# Varying a minibinder against an eCIS core domain

The surface this binder covers is built mostly from helices, with a few strands and loops, and mixes aromatic and aliphatic side chains with polar and charged ones. It belongs to an eCIS core domain-containing protein from Flavihumibacter.

Target sequence: MSDVYHIKENSIWAKLAAKRMKAEKLAMVLGNTIHLHNTSYQEMLQNRRWLRHELAHVQQFQHYGWVRFLLLYLVESIKRGYYNNRFEVEAREAEQDFSLEQRYTFQPRWGQESQVA

The binder has 67 residues and three helices.

Starting design: DPFEQAARGFSTAARLVRRVVSRLTGEPPTARNAVRYISRLFRRHGREFGPEGEAALAFLEIQAARE

Predicted starting complex, target first:
């Protein structure tokens, strides 16, 4: 049995984060939902390395819980910056972990399809 | 609502953050002072918080506004 995740397009949270980071497009995980700005759920599902990166954050949320993870993440970013944040290092390492995809199942919402043709 | 649930959990954690920042700065332990200090670190050193770090800061800002 695998856990589910969702992908929310046009997320206000991802948009605000993208604006503050001056990024053209962005993915941001909150809980078990990958929030997107300026890209589609089809693009996320087709880019398997990017998907695995974000699923690592889903796994981190699941392990620590929302509050603890977000606070630990913030402390790491203050101490080491975004790139060297240990949770980002883990997520980049997870890009090569093909088994991670099998531990999570995409559950469509908001008129999405369960498969990308 | 996951955002609402997270916001409530942050009220307890935010008090701890306020005390830590207060000790580091010598300022009163308010949410406003904590957010100001963290935001200043970002701007002063040019560091990126990352997407999830921006979410964490936003939740702290919500708690500050409720004071």
């Amino acid at each position: 049995m695998s856990d589910v995740y969702h992908i929310k397009e046009n997320s206000i949270w991802a948009k605000l984060a993208a604006k503050r980071m001056k990024a053209e497009k962005l993915a941001m995980v909150l809980g078990n939902t990958i929030h997107l700005h300026n890209t589609s759920y089809q693009e996320m599902l087709q880019n398997r390395r990017w998907l695995r990166h974000e699923l690592a954050h889903v796994q981190q949320f699941q392990h620590y819980g929302w509050v603890r993870f977000l606070l630990l993440y913030l402390v790491e970013s203050i101490k080491r910056g975004y790139y060297n944040n240990r949770f980002e290092v883990e997520a980049r390492e997870a890009e090569q972990d093909f088994s991670l995809e099998q531990r999570y199942t995409f559950q469509p919402r908001w008129g999405q399809e369960s498969q990308v043709a | 609502d996951p955002f609402e649930q997270a916001a409530r959990g942050f009220s307890t954690a935010a008090r701890l953050v306020r005390r830590v920042v207060s000790r580091l700065t010598g300022e009163p332990p308010t949410a406003r002072n904590a957010v100001r200090y963290i935001s200043r670190l970002f701007r002063r050193h040019g560091r990126e918080f990352g997407p999830e770090g921006e979410a964490a800061l936003a939740f702290l800002e919500i708690q500050a506004a409720r004071e």

Everything said here about structure and binding comes from computation, not measurement. Each variant is made from the current lead, meaning the best design so far, and is compared with it. Mutations carry forward only when a variant becomes the lead.

## 1. Glu48→Met

Binder loop residue Glu48 forms a backbone-to-backbone hydrogen bond with target Tyr82. What does methionine do here?

Result: Predicted affinity is about the same, and the starting design remains the lead. Met48 keeps the bond and adds a contact with target Met21, without evident benefit.

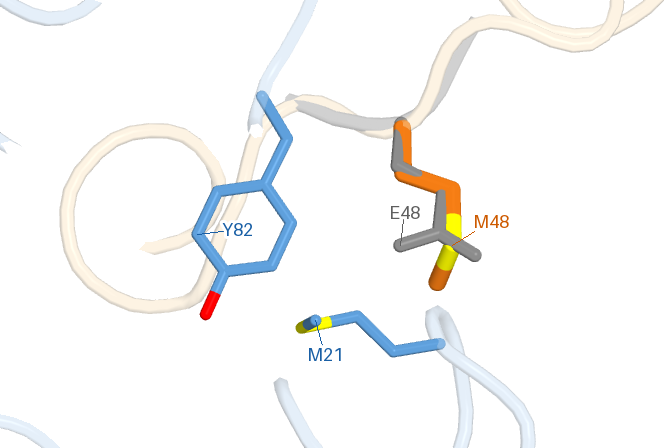
Glu48→Met beside target Met21 and Tyr82, with the old side chain gray, the new one orange and target residues blue. Throughout, dashed lines are the polar contacts of just the one model drawn; only those that persist from model to model count as bonds in the text.

## 2. Phe3→Asp

In the binder's first helix, Phe3 rests against target Trp13, Leu30 and His35. How does a small acidic residue compare?

Result: Predicted affinity increases, and this variant becomes the current lead. Asp3 hydrogen-bonds to target Ser11, still touches Trp13, and bonds to it through the backbone. Binder Pro2 shifts from target Trp66 to Thr33 and Trp110, so the gain may reflect both polar pairing and a reseated helix tip.

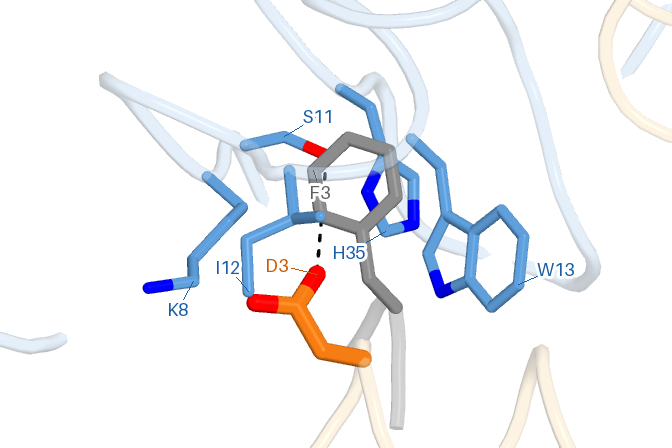
Phe3→Asp near target Ser11, Trp13 and His35, with the old binder laid onto the new pose.

## 3. Ala6→Gly + Phe10→Asp

Along the same helix, Ala6 touches target Trp13 and Trp66, while Phe10 meets target Trp13, Leu30 and Leu70. What if both change?

Result: The predicted loss is large, and the binder cannot be placed reliably. A charge facing nonpolar residues and a helix-loosening glycine are both plausible causes.

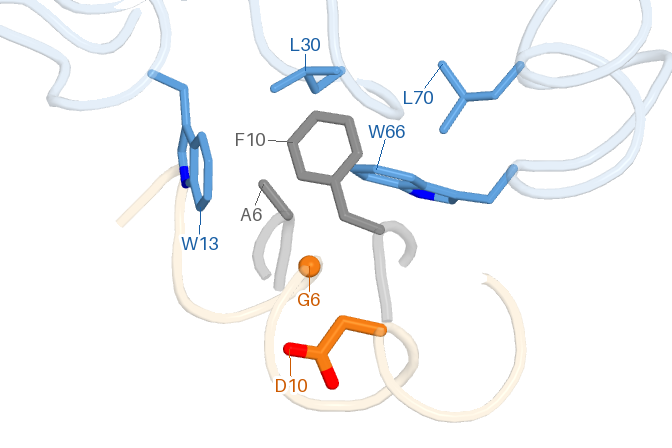
Ala6→Gly + Phe10→Asp laid onto the earlier pose, with target Trp13, Leu30, Trp66 and Leu70.

## 4. Glu48→Ala

What happens when binder Glu48, whose backbone pairs with target Tyr82, is trimmed to alanine?

Result: Predicted binding holds steady. The bond persists, as suits an interaction that uses no side-chain atoms.

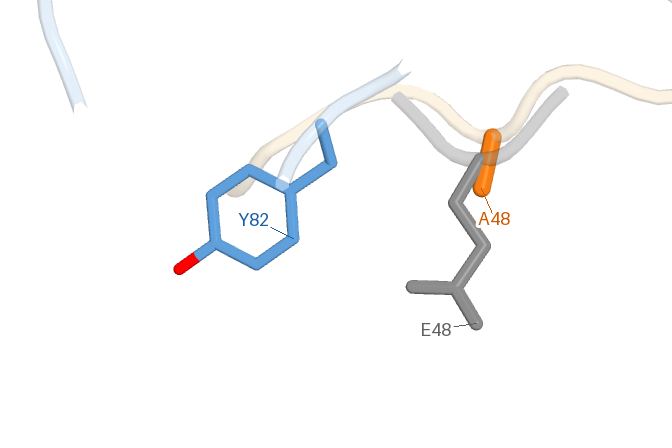
Glu48→Ala next to target Tyr82.

## 5. Gln5→His

Gln5, in the binder's first helix, only grazes target Trp66. Does a histidine ring alter that?

Result: There is no clear change in predicted affinity. His5 remains just as peripheral.

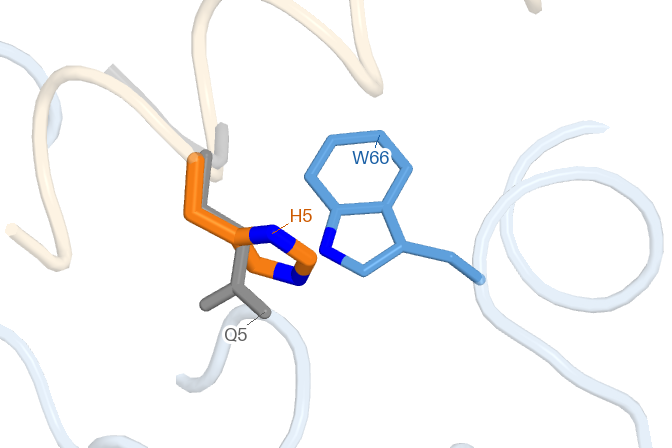
Gln5→His near target Trp66.

## 6. Phe10→Met

Binder Phe10 lies against target Trp13, Leu30 and Leu70. How does a flexible nonpolar chain fare in place of its ring?

Result: The mutation is predicted to diminish binding sharply. Met10 keeps the first two contacts but loses Leu70, suggesting that a broad, rigid ring is better at spanning this patch.

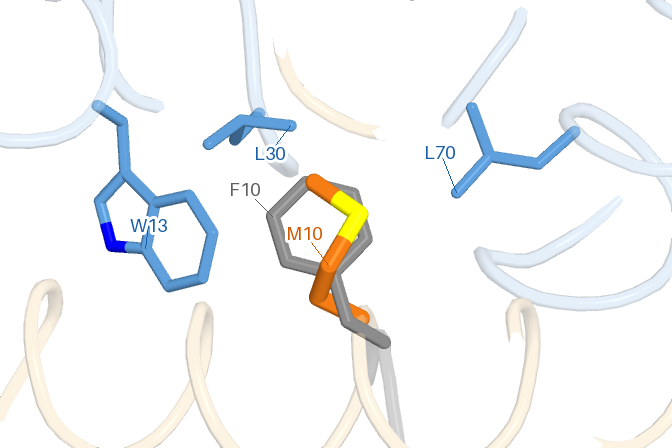
Phe10→Met among target Trp13, Leu30 and Leu70.

## 7. Pro51→Tyr

Early in the binder's third helix, Pro51 nestles among target Met21, Leu26, Met28 and Tyr82. What does a larger residue bring?

Result: Predicted affinity decreases. Tyr51 retains only the Met21 and Leu26 contacts, probably because compact proline fits this hollow better.

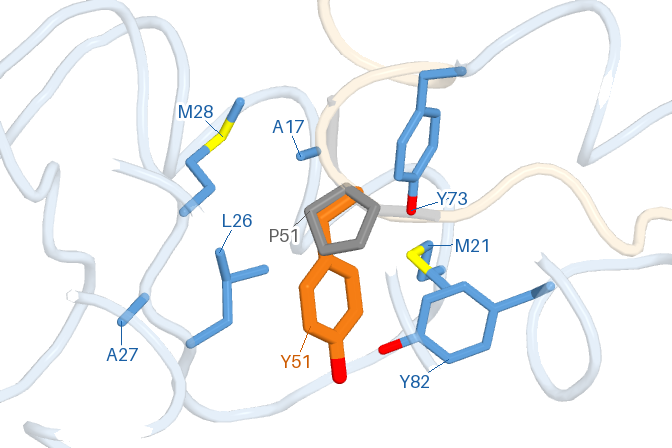
Pro51→Tyr with target Met21, Leu26, Met28 and Tyr82.

## 8. Ala56→Phe

Ala56, also in the third helix, has no consistent target contact in the current lead. What follows from adding a ring?

Result: A large predicted gain makes this the new lead. Phe56 reaches target Leu70 and Leu74, likely burying nonpolar surface that alanine is too short to cover well.

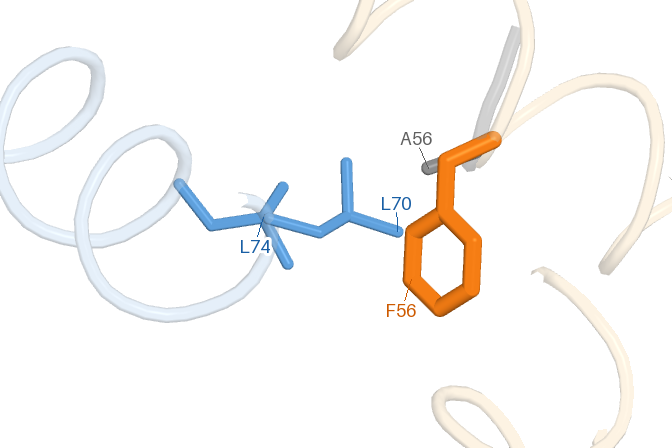
Ala56→Phe beside target Leu70 and Leu74.

## 9. Phe10→Ile

Binder Phe10 now contacts target Trp66 as well as Trp13, Leu30 and Leu70. How does branched isoleucine compare?

Result: This is a predicted loss. Ile10 reaches only target Trp13 and Leu30. Like methionine it misses Leu70, which suggests that being hydrophobic is not enough here.

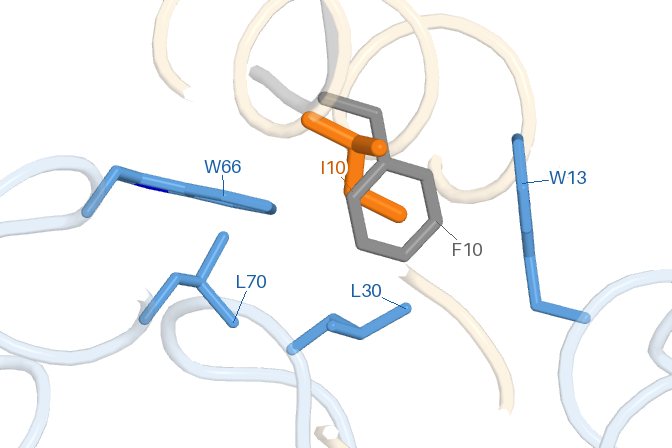
Phe10→Ile among target Trp13, Leu30, Trp66 and Leu70.

## 10. Leu41→Val

From the binder's second helix, Leu41 leans on target Ile78. Does shortening it matter?

Result: Predicted affinity hardly moves. Val41 still reaches Ile78, so either length appears to serve.

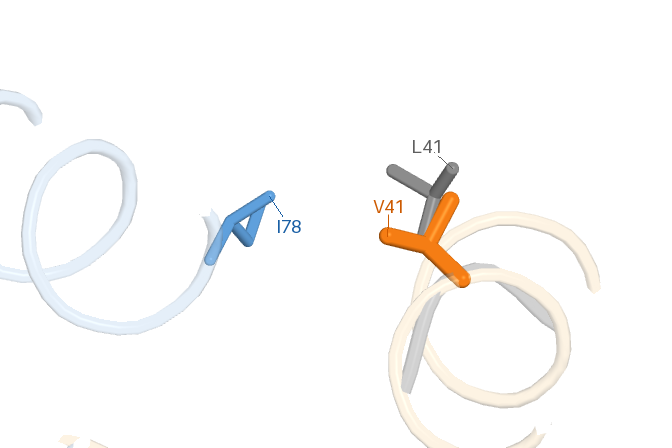
Leu41→Val next to target Ile78.

## 11. Glu52→Met

Glu52, in the binder's third helix, touches target Met28 and hydrogen-bonds to the backbone of Val29, close to the target's own Glu54 and Glu88. What does an uncharged side chain do?

Result: It is predicted to boost binding, and the variant takes the lead. Met52 gives up the hydrogen bond, keeps target Met28, and adds His57, Phe61, Phe69 and Tyr73. Packing into this aromatic pocket and relief from charge repulsion probably outweigh the lost bond.

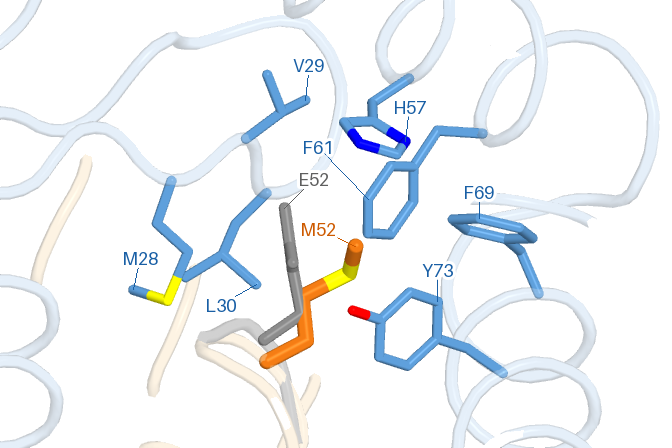
Glu52→Met with target Met28, Val29, His57, Phe61, Phe69 and Tyr73.

## 12. His45→Leu + Phe49→Pro

His45 in the binder's second helix brushes target Ile78, and the backbone of binder loop residue Phe49 bonds to target Ser77. What comes of replacing both?

Result: Predicted affinity increases, and both mutations join the lead. Their own contacts stay the same, but binder Phe42 now meets target Leu74, and binder Arg47 lies against target Lys79. Proline may stiffen the loop in a useful shape, though neither mutation can be credited alone.

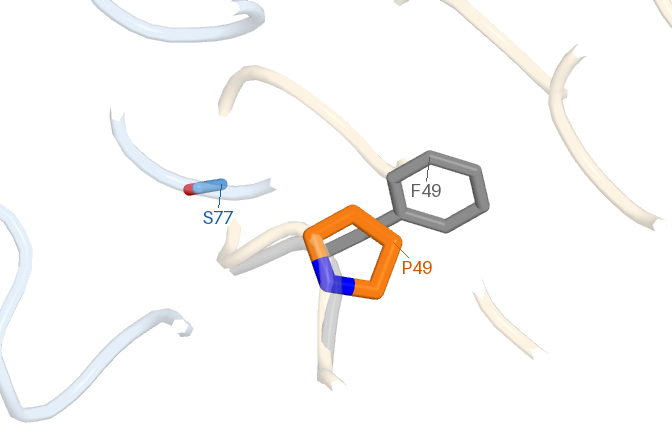
Phe49→Pro beside target Ser77.

## 13. Arg47→Ser + Met52→Leu

Binder loop residue Arg47 bonds to the backbones of target Ile78 and Lys79 and touches Lys79 and Gly81. Binder Met52 sits among target His57, Phe61, Phe69 and Tyr73. How do shorter residues fare?

Result: The pair leaves predicted binding about level. Ser47 bonds to the backbones of target Ser77 and Ile78, while Leu52 trades target His57 for Leu70. Each seems to fill a similar role, although opposing effects could cancel.

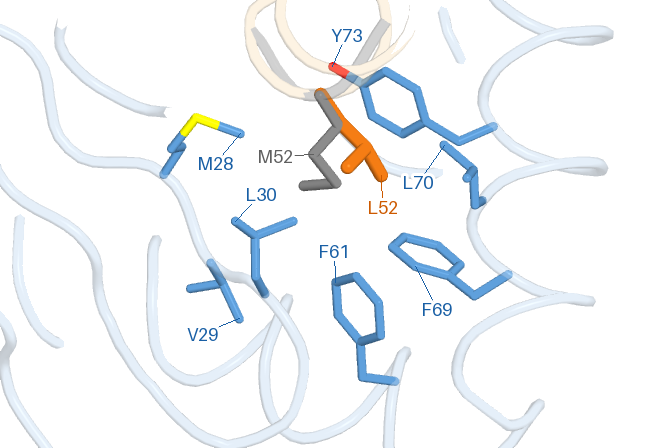
Met52→Leu among target Phe61, Phe69, Leu70 and Tyr73.

## 14. Asp3→Leu + Gly9→Tyr

In the first helix, binder Asp3 hydrogen-bonds with target Ser11, Ile12, Trp13 and His35, while binder Gly9 skims target Trp66 and Val67. What do bulkier residues change?

Result: No net shift in affinity is predicted. Leu3 keeps only its backbone bond to Trp13 and rests on target Lys8 and Ser11. Tyr9 covers target Trp66 and Val67, so added packing may offset the lost bonds.

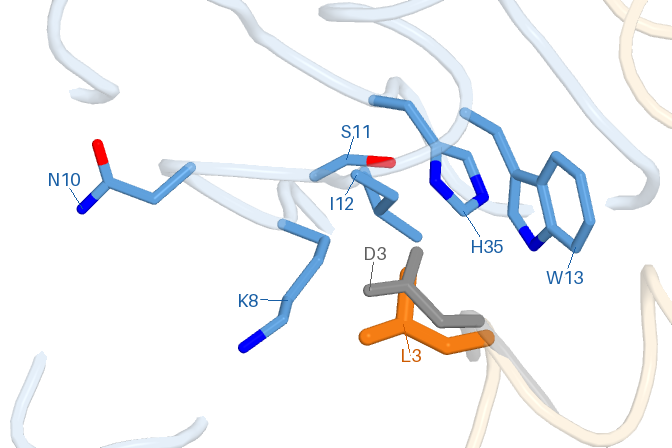
Asp3→Leu near target Lys8, Ser11, Ile12, Trp13 and His35.

## 15. Ile62→Asp

Late in the binder's third helix, Ile62 touches target Trp13. What is the effect of a charge here?

Result: Predicted affinity is essentially unchanged. Asp62 makes no lasting target contact, suggesting that the original one contributes little.

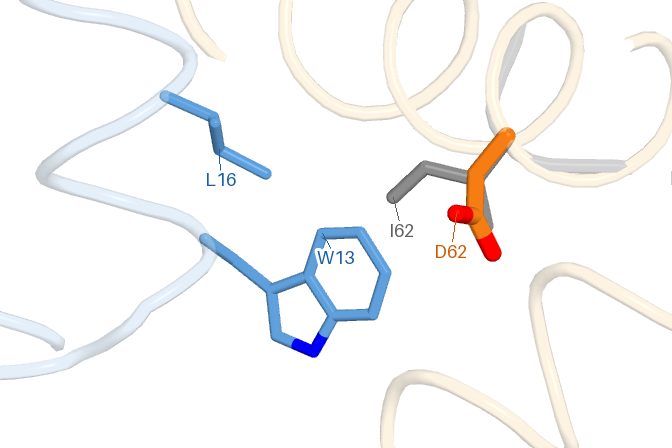
Ile62→Asp near target Trp13 and Leu16.

## 16. Pro2→Ala

At the binder's tip, Pro2 meets target Lys8, Thr33 and Trp110. How does alanine compare?

Result: The two are predicted to bind about equally. Ala2 loses only the Thr33 contact, which appears dispensable.

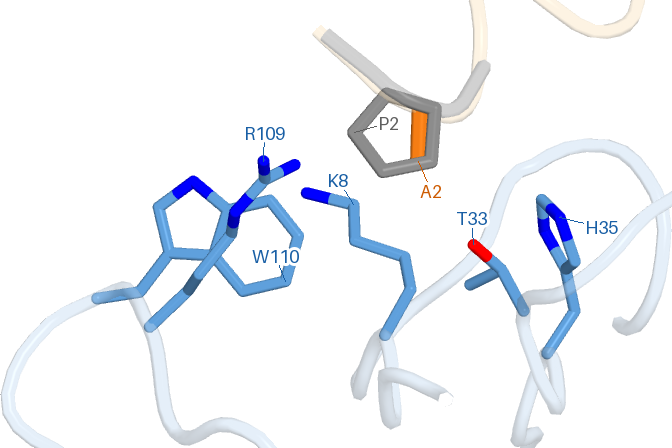
Pro2→Ala with target Lys8, Thr33 and Trp110.

## 17. Glu54→Trp

Binder Glu54, in the third helix, lies along target Ala17, Arg20 and Met21, with a salt bridge and a backbone hydrogen bond to Arg20. What does tryptophan offer?

Result: Neither a gain nor a loss is predicted. Trp54 covers the same residues without either polar link, and its larger surface perhaps compensates.

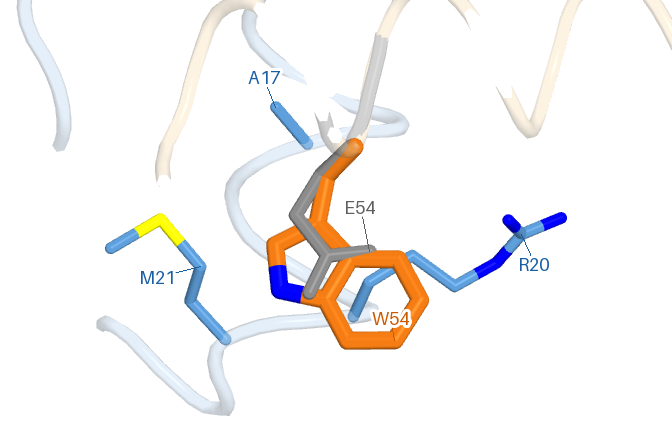
Glu54→Trp beside target Ala17, Arg20 and Met21.

## 18. Arg47→Ala

Binder Arg47 bonds to the backbones of target Ile78 and Lys79. What if its side chain shrinks to a methyl group?

Result: Predicted binding stays much the same. Ala47 loses those bonds and only brushes target Ser77, Ile78 and Gly81. The contacts do not explain why this costs so little.

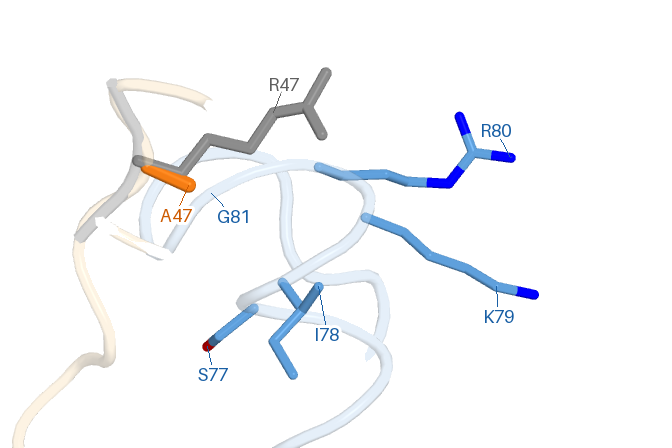
Arg47→Ala near target Ser77, Ile78, Lys79 and Gly81.

## 19. Pro2→Asp + Ala13→Val

In the first helix, binder Pro2 touches target Lys8, Thr33 and Trp110, while binder Ala13 scarcely reaches target Val67, Leu70 and Leu71. What do a charge and a branch do together?

Result: Predicted affinity remains comparable. Asp2 exchanges target Trp110 for a salt bridge with Arg109, and Val13 settles against target Trp66, Val67, Leu70 and Leu71. Binder Phe42 loses target Leu74, which may offset these additions.

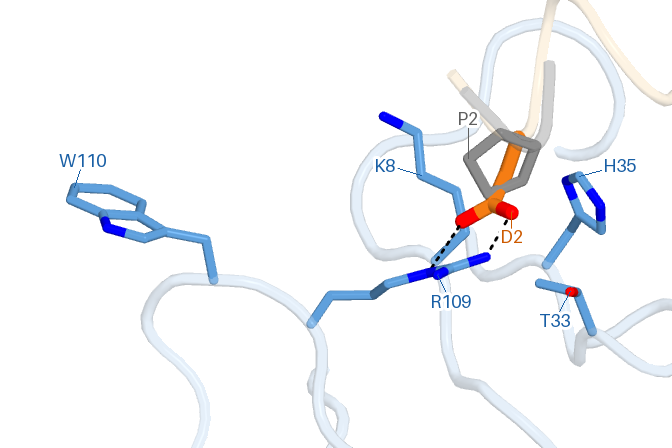
Pro2→Asp with target Lys8, Thr33, Arg109 and Trp110.

## The best design and what this target wants

The best design is variant 12, which carries Phe3→Asp + His45→Leu + Phe49→Pro + Glu52→Met + Ala56→Phe. It shows a large predicted gain over the start, and its interface is modelled with confidence.

Final design: DPDEQAARGFSTAARLVRRVVSRLTGEPPTARNAVRYISRLFRRLGREPGPMGEAFLAFLEIQAARE

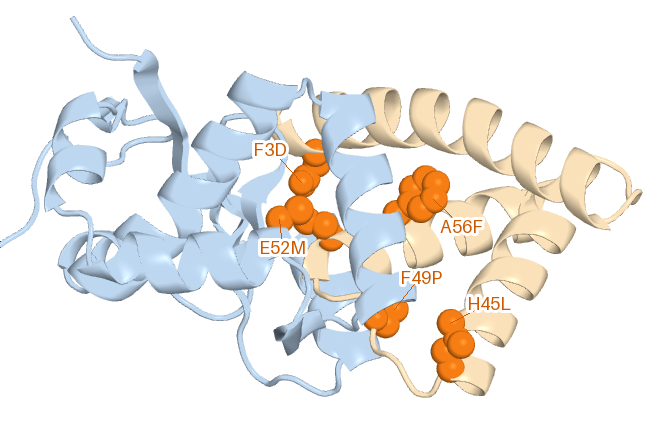
The whole final complex, with the target pale blue, the binder pale orange and side chains that differ from the start as orange spheres.

The predictions favor well-fitted nonpolar side chains at the center of the interface. That means phenylalanine at binder position 10 to span target Trp13 and Leu70, compact proline at 51, methionine or perhaps leucine at 52 for the aromatic pocket, and phenylalanine at 56 over target Leu70 and Leu74. Toward the edges, they favor hydrogen-bonding aspartate over phenylalanine at binder position 3, and Leu45 together with Pro49, with the loop backbone bonded to target Ser77 and Tyr82.

Binder positions 2, 5, 41, 47, 48, 54 and 62 tolerate the substitutions tried, without predicted benefit. The choices to avoid are a nonaromatic residue at 10, a bulky ring at 51, an acid at 52 and a side chain as small as alanine at 56.